# Fitting an antibody to a strand edge on a WG repeat-containing protein

This site on a WG repeat-containing protein poses a mixed chemical problem. Its strands carry aromatic and aliphatic side chains that favor burial, set among acids, amides and backbone groups that need water or a hydrogen-bond partner. The binder, an antibody Fv, has to accommodate both.

Target sequence: MTTMTCIYASNLLNDAAFNVDSEYQCYRDENKKVFVVDNNGFHIELQSGFTGVDGKSVWGVQDDKGTYHFKRN

Starting design: VH: EVQLVQSGAEVKKPGDSLKISCKGSGYNYSIYNIGWVRQKPGKGLEWMGIIFPIISKERYSPSSLGQVSISVDKSISTAYLQWSSLKASDTAMYYCARTVNRRTRSGAETYMDYWGQGTLVTVSS VL: QSVLTQPPSVSAAPGQKVTISCSGSNSDMEKMGVSWYQQLPETAPKLLIYENNKRPSGIPDRFSGSKSGTSATLGITGLQTGDEADYYCGTYDGSKKTSVFGTGTKVTVL

Modelled complex:
């Protein structure tokens, strides 16, 4: 297992799934999908191909609460 | 083969401490959660709480908060449920269950796919 | 406090079909998956259905599930005496961030 850092969140919530600048455990499952474990213990599937604030491709996820971007550590 | 093996039955008195265990095997322990479920005599299933081994954090139901402690030792793939002072109302069967809490592109998945055999705790004077 | 309400009991003759309802009082059931568990007498619960309608390996197709809005249903066709058990639905309460079980249904084979 490795870690990823949350580098962007579209909403800054007190009870957020991810906090910017925090590290999260990550892994790849048997089907090669990438997961991170959020602050609530949910295993969240990440997608590649999100565009970061610097214009570079990043890992991310978008749900009904917002958009989060991650970098590999 | 996935297995959750719980510690044996306990007969206790009010005021006693107790720590019961749930050992997982046959799977990658770190990528699954472990829930604890209580069943009082003649009653239904009651979710007590969960431990997230990958982040070493726990969460409790409102009725269990402050009443029990949930913990994990990842080095031996074992989760624990612990009381500092048992009450007669703690008499119940206690199950651990491997818990999936996942969000994918297809949606949210929440379920308990493998269960321990249960630990009967009897608290009487 | 989330409550998943089930009928206390249902019964039918061998070979018949029973259905068990599971009704939530909050909107999280609309968004979260519903699971179903069988508890045979004096045994641990066993997963029958996950994600509303999916069966784990080893569960026969006479067990089926569905969900519509805040209500979910477990169906058992070809009822057998070995199906006499308690059945529980389960889901996740997003507002409380807890799991919750239904009140349970005893299935009796006549």
């Amino acid at each position: 297992m490795t870690t990823m850092t949350c580098i962007y969140a579209s909403n800054l919530l007190n009870d957020a799934a991810f906090n910017v600048d925090s590290e999260y455990q990550c892994y790849r499952d048997e089907n090669k999908k990438v997961f991170v474990v959020d602050n609530n213990g949910f295993h969240i599937e990440l997608q590649s191909g999100f565009t970061g604030v610097d214009g570079k491709s990043v890992w991310g996820v978008q749900d009904d609460k917002g958009t989060y971007h991650f970098k590999r550590n | 083969e996935v297995q959750l093996v719980q510690s044996g039955a306990e007969v206790k008195k009010p005021g006693d401490s107790l720590k019961i265990s749930c050992k997982g095997s046959g799977y990658n322990y770190s990528i699954y959660n472990i829930g604890w479920v209580r069943q009082k005599p003649g009653k239904g299933l009651e979710w007590m709480g969960i431990i997230f081994p990958i982040i070493s954090k726990e969460r409790y139901s409102p009725s269990s908060l402050g009443q029990v402690s949930i913990s994990v030792d990842k080095s031996i793939s074992t989760a624990y449920l612990q009381w500092s002072s048992l009450k007669a109302s703690d008499t119940a069967m206690y199950y651990c269950a491997r818990t999936v809490n996942r969000r994918t592109r297809s949606g949210a998945e929440t379920y308990m796919d493998y269960w321990g055999q249960g630990t009967l705790v009897t608290v009487s004077s | 406090q989330s409550v998943l309400t089930q009928p206390p009991s249902v019964s039918a003759a061998p070979g018949q079909k029973v259905t068990i309802s599971c009704s939530g009082s909050n909107s999280d059931m609309e968004k979260m998956g519903v699971s179903w568990y069988q508890q045979l007498p004096e045994t641990a619960p066993k997963l029958l259905i996950y994600e509303n309608n999916k069966r784990p390996s080893g569960i026969p197709d006479r067990f089926s599930g569905s969900k519509s809005g805040t209500s979910a249903t477990l169906g058992i066709t070809g009822l057998q005496t070995g199906d006499e058990a308690d059945y529980y639905c389960g889901t996740y309460d997003g507002s409380k961030k807890t799991s919750v079980f239904g009140t349970g249904t005893k299935v009796t084979v006549l």

Numbering runs sequentially along each chain. All structures and outcomes are computed rather than measured, with changes in binding reflecting how a predictive model judges each variant's interface.

At the start, heavy-chain CDR-H3 pairs its backbone with target H43 and E45, while CDR-H1 and CDR-H2 cover a patch around target Y27 and V37. Both chains touch target F42, and light-chain K97 forms a salt bridge with target D15.

## Heavy-chain I31F + N33L, light-chain M32V

What do more hydrophobic residues in CDR-H1 and a shorter one in CDR-L1 do?

Result: A large predicted loss. Originally, heavy-chain I31 lies against target Y27, heavy-chain N33 grazes G41 and H43, and light-chain M32 meets F42. The variant has no reliable pose, so the cause cannot be traced.

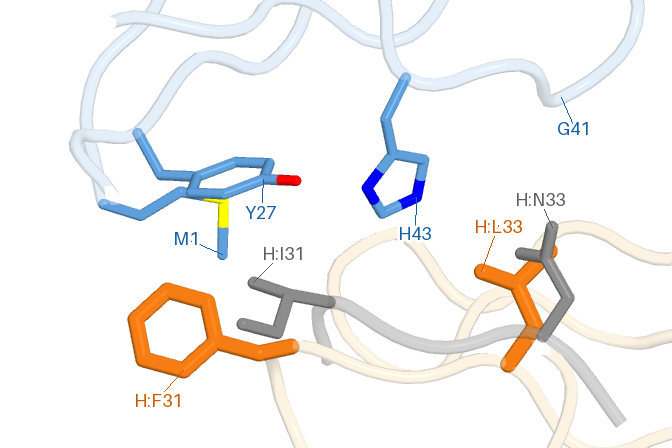
Heavy-chain I31F + N33L near target Y27, G41 and H43, with old side chains gray, new ones orange and target residues blue. Dashes in these pictures mark polar contacts in a single prediction; the description keeps to bonds found in a majority of the models.

## Heavy-chain N28I + S30A + I54V

How does the design fare with a less polar CDR-H1 and a smaller CDR-H2 residue?

Result: Predicted binding is stronger, making this the best design so far, and all three mutations carry forward. Heavy-chain V54 keeps target M1, Q25 and V37 but gives up Y27. Heavy-chain position 28 has no stable contact either way, and position 30 still only brushes M1. These contacts do not explain the gain.

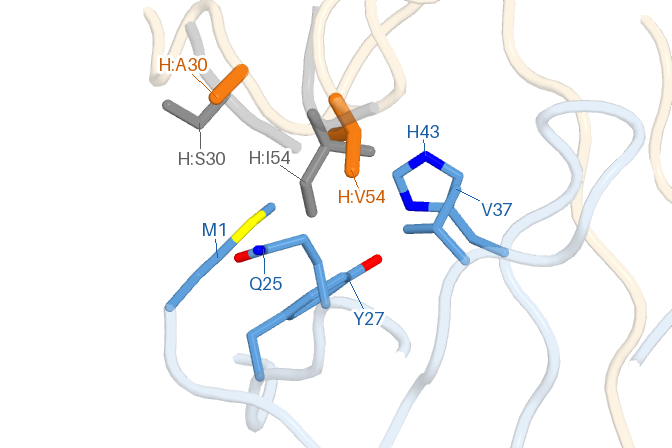
Heavy-chain I54V + S30A with target M1, Q25, Y27 and V37.

## Heavy-chain I31V + V54I + R105K

Do conservative swaps across the three heavy-chain loops matter?

Result: The design ranks far lower in predicted binding. Heavy-chain V31 loses target M1 and Y27, I54 retains only V37, and K105 keeps its backbone bond to E45 but no longer packs there. Isoleucine at 54 reached more of this patch in the starting design, so the combination may be responsible.

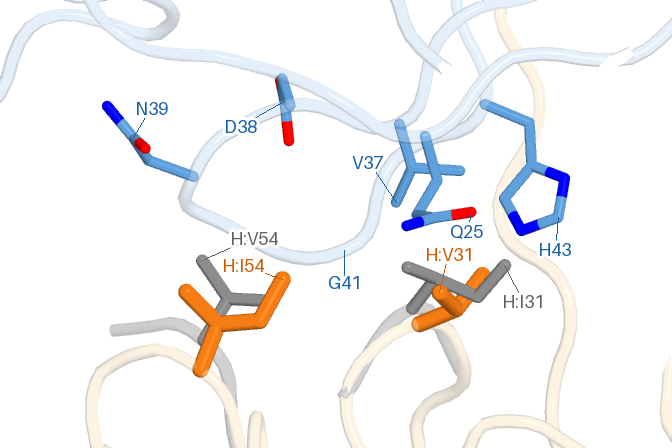
Heavy-chain V54I + I31V near target V37 and H43, with the old binder overlaid on the new pose.

## Heavy-chain F52I + N101S + R102I

What follows from losing a CDR-H2 ring and a CDR-H3 charge, alongside a smaller polar residue?

Result: Predicted affinity is much lower. Heavy-chain S101 and I102 preserve their predecessors' contacts with target F35, F42 and H43. Heavy-chain I52, however, loses G41, and N33 no longer bonds to that glycine's backbone. A flat ring may cover a glycine better than a branched chain does.

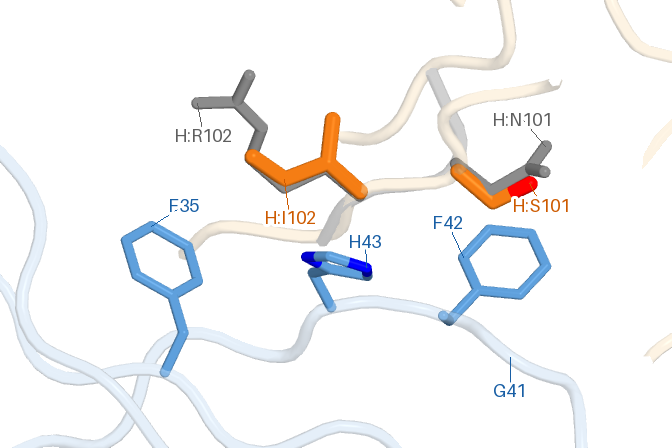
Heavy-chain N101S + R102I with target F35, F42 and H43.

## Heavy-chain R105G + S106G

What is the effect of two glycines in CDR-H3?

Result: Predicted binding is far weaker. Heavy-chain R105 had rested on target E45 and Q47, with a backbone bond to E45, whereas G105 holds nothing steadily. Position 106 makes no lasting contact in either form. Lost packing and a floppier loop could both contribute.

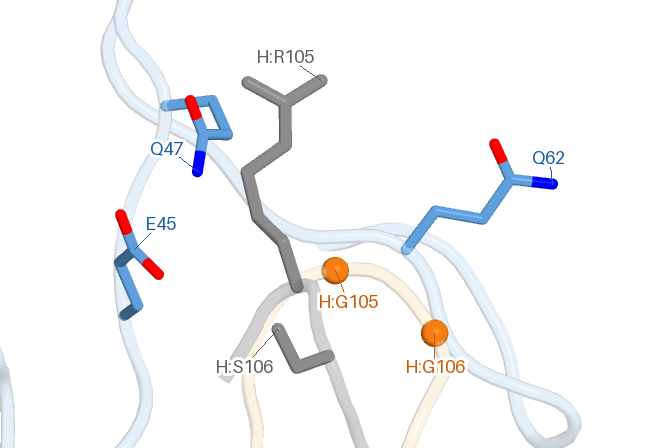
Heavy-chain R105G + S106G near target E45, Q47 and Q62.

## Heavy-chain I55F + R59F

How does CDR-H2 respond to two added aromatic rings?

Result: It underperforms badly in silico. Heavy-chain F55 gains real contact with target Q25 and V37, while F59 only skims N39, as R59 did N40. Meanwhile heavy-chain V54 loses V37 and I31 loses M1, suggesting that the added bulk displaces existing packing.

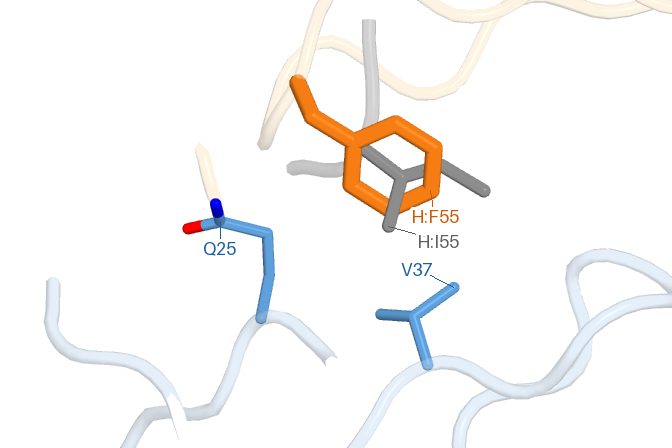
Heavy-chain I55F with target Q25 and V37, with the old binder overlaid on the new pose.

## Heavy-chain I31G + N33K, light-chain Y92F

What happens with glycine and lysine in CDR-H1 and one hydroxyl fewer in CDR-L3?

Result: A predicted loss. Heavy-chain G31 trades packing on target M1 and Y27 for a backbone bond to H43, and K33 bonds to the backbone of N40 instead of G41. As the binder shifts, light-chain F92 leaves F42 and heavy-chain V54 leaves its patch. The new polar contacts apparently fail to compensate.

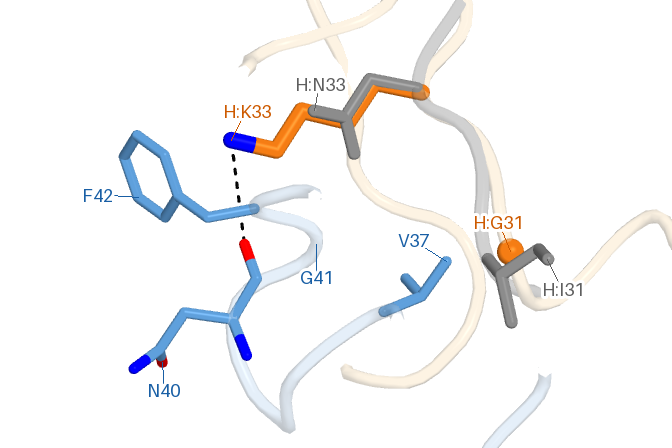
Heavy-chain I31G + N33K near target N40 and G41, with the old binder overlaid on the new pose.

## Heavy-chain A30P + T104N, light-chain Y92S

How do a CDR-H1 proline and small polar residues in both CDR3 loops perform?

Result: Predicted affinity falls sharply. Heavy-chain N104 loses threonine's packing on target F35 and only grazes E45, light-chain S92 loses F42, and heavy-chain P30 has no stable contact. The pose moves, plausibly because two target rings lose partners together.

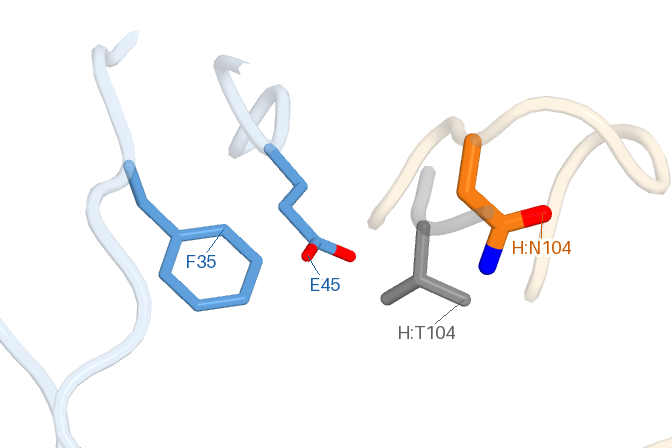
Heavy-chain T104N with target F35 and E45.

## Heavy-chain A30S + R102I + T104L

What if CDR-H3 gains two aliphatic residues while position 30 returns to serine?

Result: The variant ranks far lower in silico. Heavy-chain R102 and T104 had shared target F35, also touching H43 and E45 respectively, while A30 brushed M1. Hydrophobic replacements look reasonable beside a phenylalanine, but no dependable pose emerges to show how they sit.

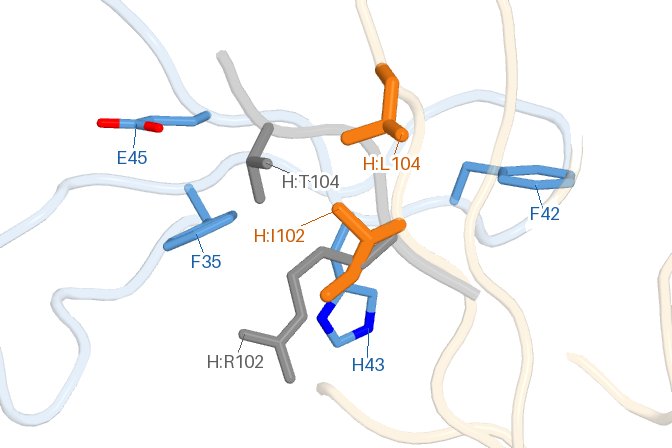
Heavy-chain R102I + T104L with target F35, H43 and E45.

## Heavy-chain T104E, light-chain Y92H

How is an acid in CDR-H3 received, together with histidine in CDR-L3?

Result: The predicted loss is large. Heavy-chain E104 keeps target F35 and E45 and adds a salt bridge to target K33, but puts its charge near E45, where repulsion may offset that benefit. Light-chain H92 loses F42, and the shifted pose pulls heavy-chain V54 off its patch.

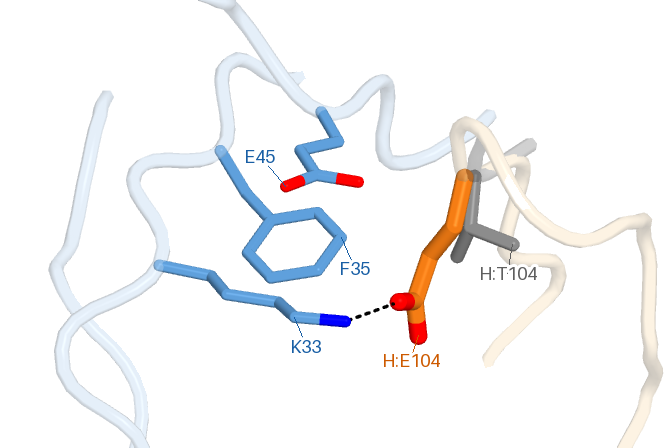
Heavy-chain T104E with target K33, F35 and E45.

## Heavy-chain R102I + T104I + T110V

What do three beta-branched hydrophobic residues do to CDR-H3?

Result: Predicted binding weakens greatly. The original heavy-chain residues covered target F35, H43, E45 and, through T110, F42. The replacements remove a charge and two hydroxyls, which might change the loop's shape, but the pose is too uncertain to tell.

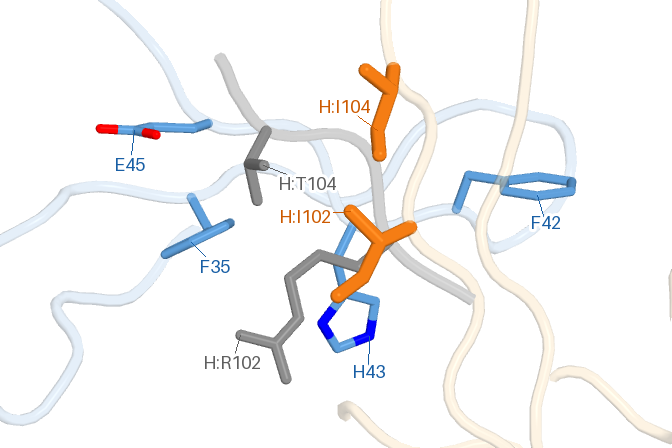
Heavy-chain R102I + T104I with target F35, H43 and E45.

## Heavy-chain V54T, light-chain Y92M

What comes of a hydroxyl in CDR-H2 and a flexible chain in CDR-L3?

Result: Predicted affinity is lower. Heavy-chain T54 leaves target M1, Q25 and V37 and merely brushes N39, while light-chain M92 hardly reaches F42. With the pose shifted, heavy-chain T110 and light-chain M32 also lose F42. Threonine matches valine's shape but may be too polar for this patch.

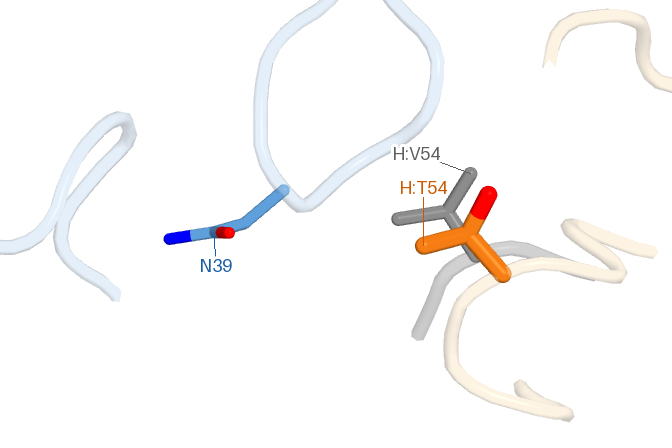
Heavy-chain V54T near target N39, with the old binder overlaid on the new pose.

## Heavy-chain R105Y, light-chain Y92F + K97S

What happens when both CDR3 loops give up a positive charge and a tyrosine becomes phenylalanine?

Result: It underperforms by a wide margin in silico. Heavy-chain R105 had engaged target E45 and Q47, light-chain Y92 met F42, and light-chain K97 held D15 and N40. Serine cannot replace that salt bridge to D15, though without a trustworthy pose the cause stays open.

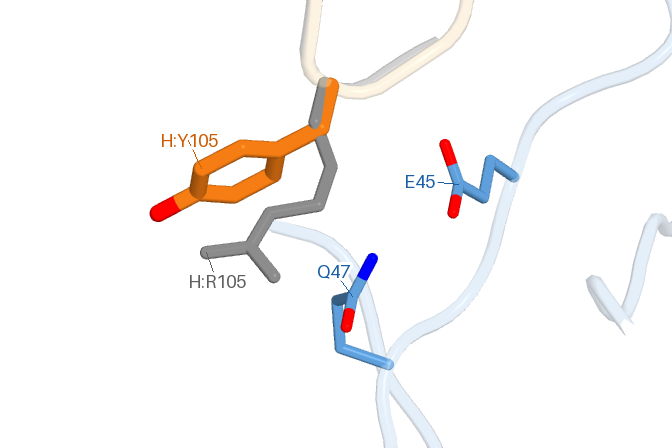
Heavy-chain R105Y with target E45 and Q47.

## Heavy-chain N101S + R102I, light-chain M32S

How does this CDR-H3 pair behave alongside a serine in CDR-L1?

Result: Predicted binding is much weaker. Heavy-chain S101 keeps target F42 and its backbone bond to H43, but I102 and T104 lose F35, and light-chain S32 loses F42. Heavy-chain R103 gains salt bridges to D38 and D63 while dropping its backbone bond to E45. Thinner aromatic coverage may contribute.

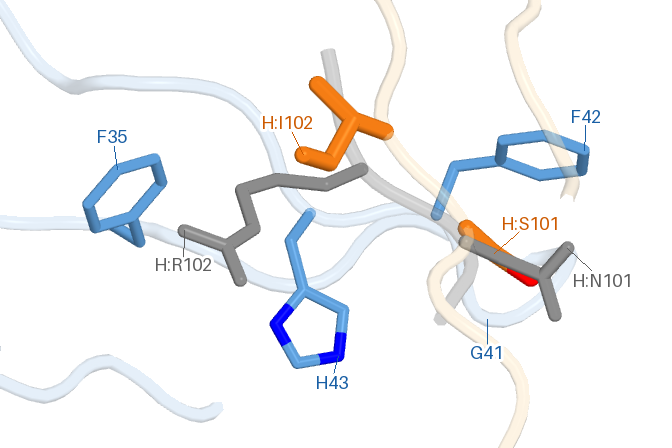
Heavy-chain N101S + R102I with target F35, F42 and H43.

## Heavy-chain I31L + V54Y + I55L

What do two leucines and a tyrosine do in CDR-H1 and CDR-H2?

Result: A steep predicted loss. Heavy-chain I31 and V54 had covered target M1, Q25, Y27 and V37, with I55 at the fringe. Tyrosine may crowd this patch, but there is no credible pose to check.

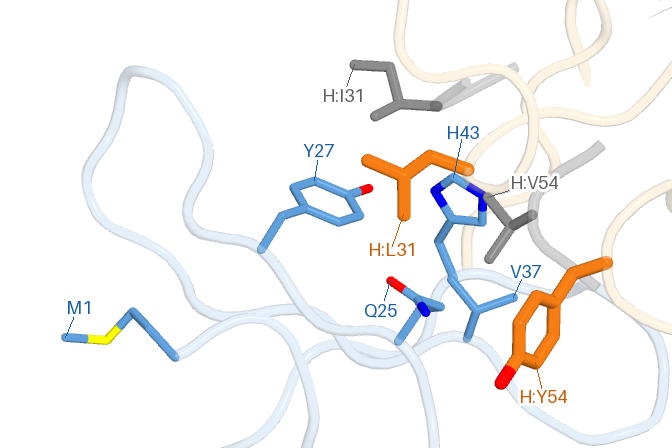
Heavy-chain I31L + V54Y with target M1, Q25, Y27 and V37.

## Heavy-chain R103Q + T104A, light-chain Y92S

How does the interface take smaller side chains in both CDR3 loops?

Result: Its predicted affinity ranks far lower. Heavy-chain R103 had lain across target F42 and I44 while pairing backbones with H43 and E45. Heavy-chain T104 met F35, and light-chain Y92 met F42. Trimming all three plausibly removes too much packing, although the modelled pose is unreliable.

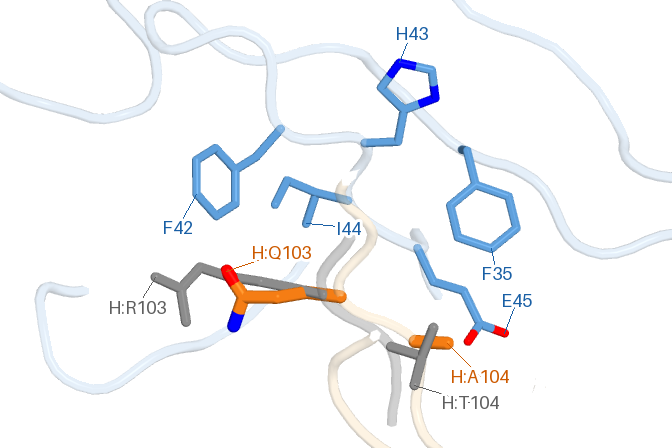
Heavy-chain R103Q + T104A with target F35, F42, H43, I44 and E45.

## Heavy-chain N101Y, light-chain Y92H

What if CDR-H3 gains a tyrosine as CDR-L3 loses one?

Result: Predicted affinity drops a long way. Heavy-chain Y101 retains target F42 and the backbone bond to H43, but light-chain H92 loses F42. The binder shifts, and heavy-chain N33 and F52 both leave G41. The new ring apparently cannot stand in for the old one.

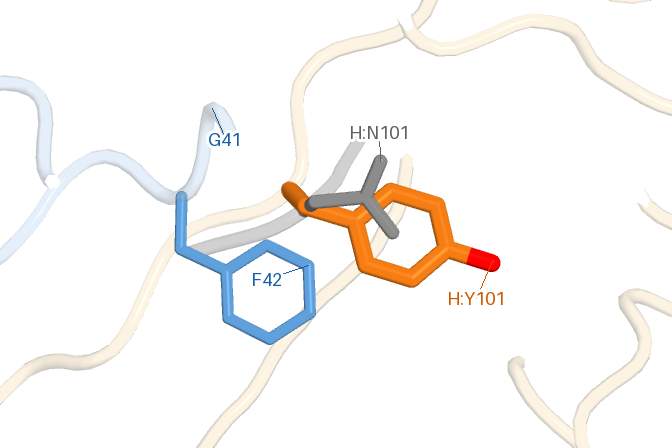
Heavy-chain N101Y with target G41 and F42.

## Heavy-chain N33D + R102L

What follows from an acid in CDR-H1 and leucine in CDR-H3?

Result: The design outperforms the best design so far in silico, and both mutations are kept. Heavy-chain D33 hydrogen-bonds to target H43, where N33 had bonded to the backbone of G41. Heavy-chain L102 only grazes F35, F42 and H43, and R103 loses its backbone bond to E45, but CDR-H1 gains target D29 and E30. A carboxylate is a good acceptor for histidine, and losing arginine might let the loops resettle, though neither mutation is tested alone.

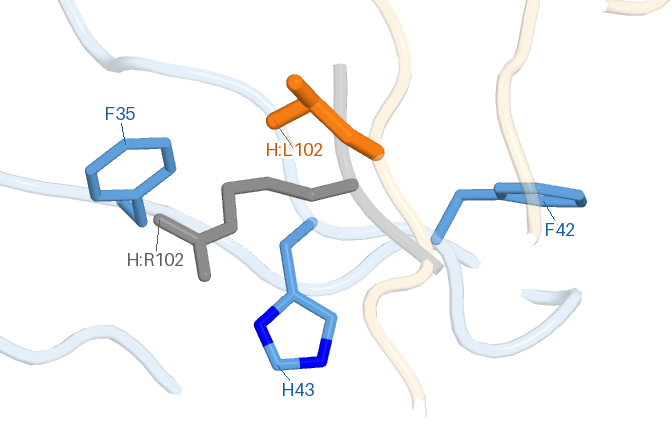
Heavy-chain R102L with target F35, F42 and H43.

## The overall best design

Heavy-chain N28I + S30A + N33D + I54V + R102L gives much stronger predicted binding than the start, with moderate confidence in the modelled interface.

Final design: VH: EVQLVQSGAEVKKPGDSLKISCKGSGYIYAIYDIGWVRQKPGKGLEWMGIIFPVISKERYSPSSLGQVSISVDKSISTAYLQWSSLKASDTAMYYCARTVNLRTRSGAETYMDYWGQGTLVTVSS VL: QSVLTQPPSVSAAPGQKVTISCSGSNSDMEKMGVSWYQQLPETAPKLLIYENNKRPSGIPDRFSGSKSGTSATLGITGLQTGDEADYYCGTYDGSKKTSVFGTGTKVTVL

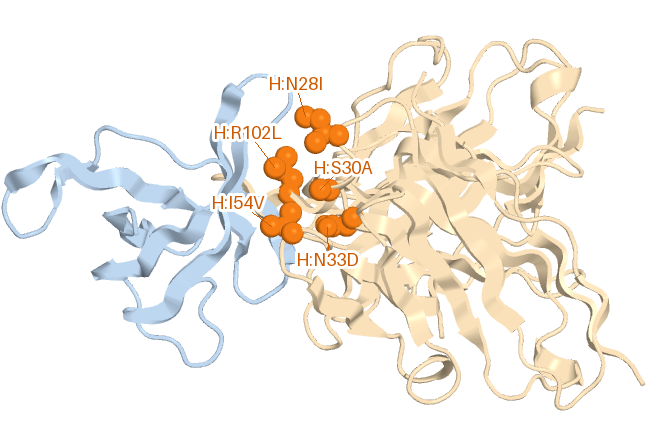
The final complex, with the target pale blue, the binder pale orange and side chains that differ from the start as orange spheres.

## What this target wants from a binder

Because mutations come in groups, these preferences are inferences.

Along the strand edge, the predictions favor backbone pairing of heavy-chain N101 and R103 with target H43, plus an acceptor such as heavy-chain D33 for that histidine. Target F42 is covered by heavy-chain N101, R103 and A108 and light-chain Y92. Every design replacing that tyrosine ranks lower.

For the patch around target Y27 and V37, they favor compact aliphatic residues at heavy-chain I31, V54 and I55, with the ring of F52 over target G41. At the acidic rim, they favor long basic side chains: heavy-chain R103 reaches target D38, light-chain K97 reaches D15, and heavy-chain R105 ends up against Q62 and D64.

The predictions disfavor added rings in CDR-H2, glycines at heavy-chain 105 and 106, and every tested combination replacing heavy-chain I31 or T104. Heavy-chain 102 can do without its charge, but leucine appears in the best design while isoleucine appears only in predicted losses. A new salt bridge or extra packing is not enough in these models when established contacts give way.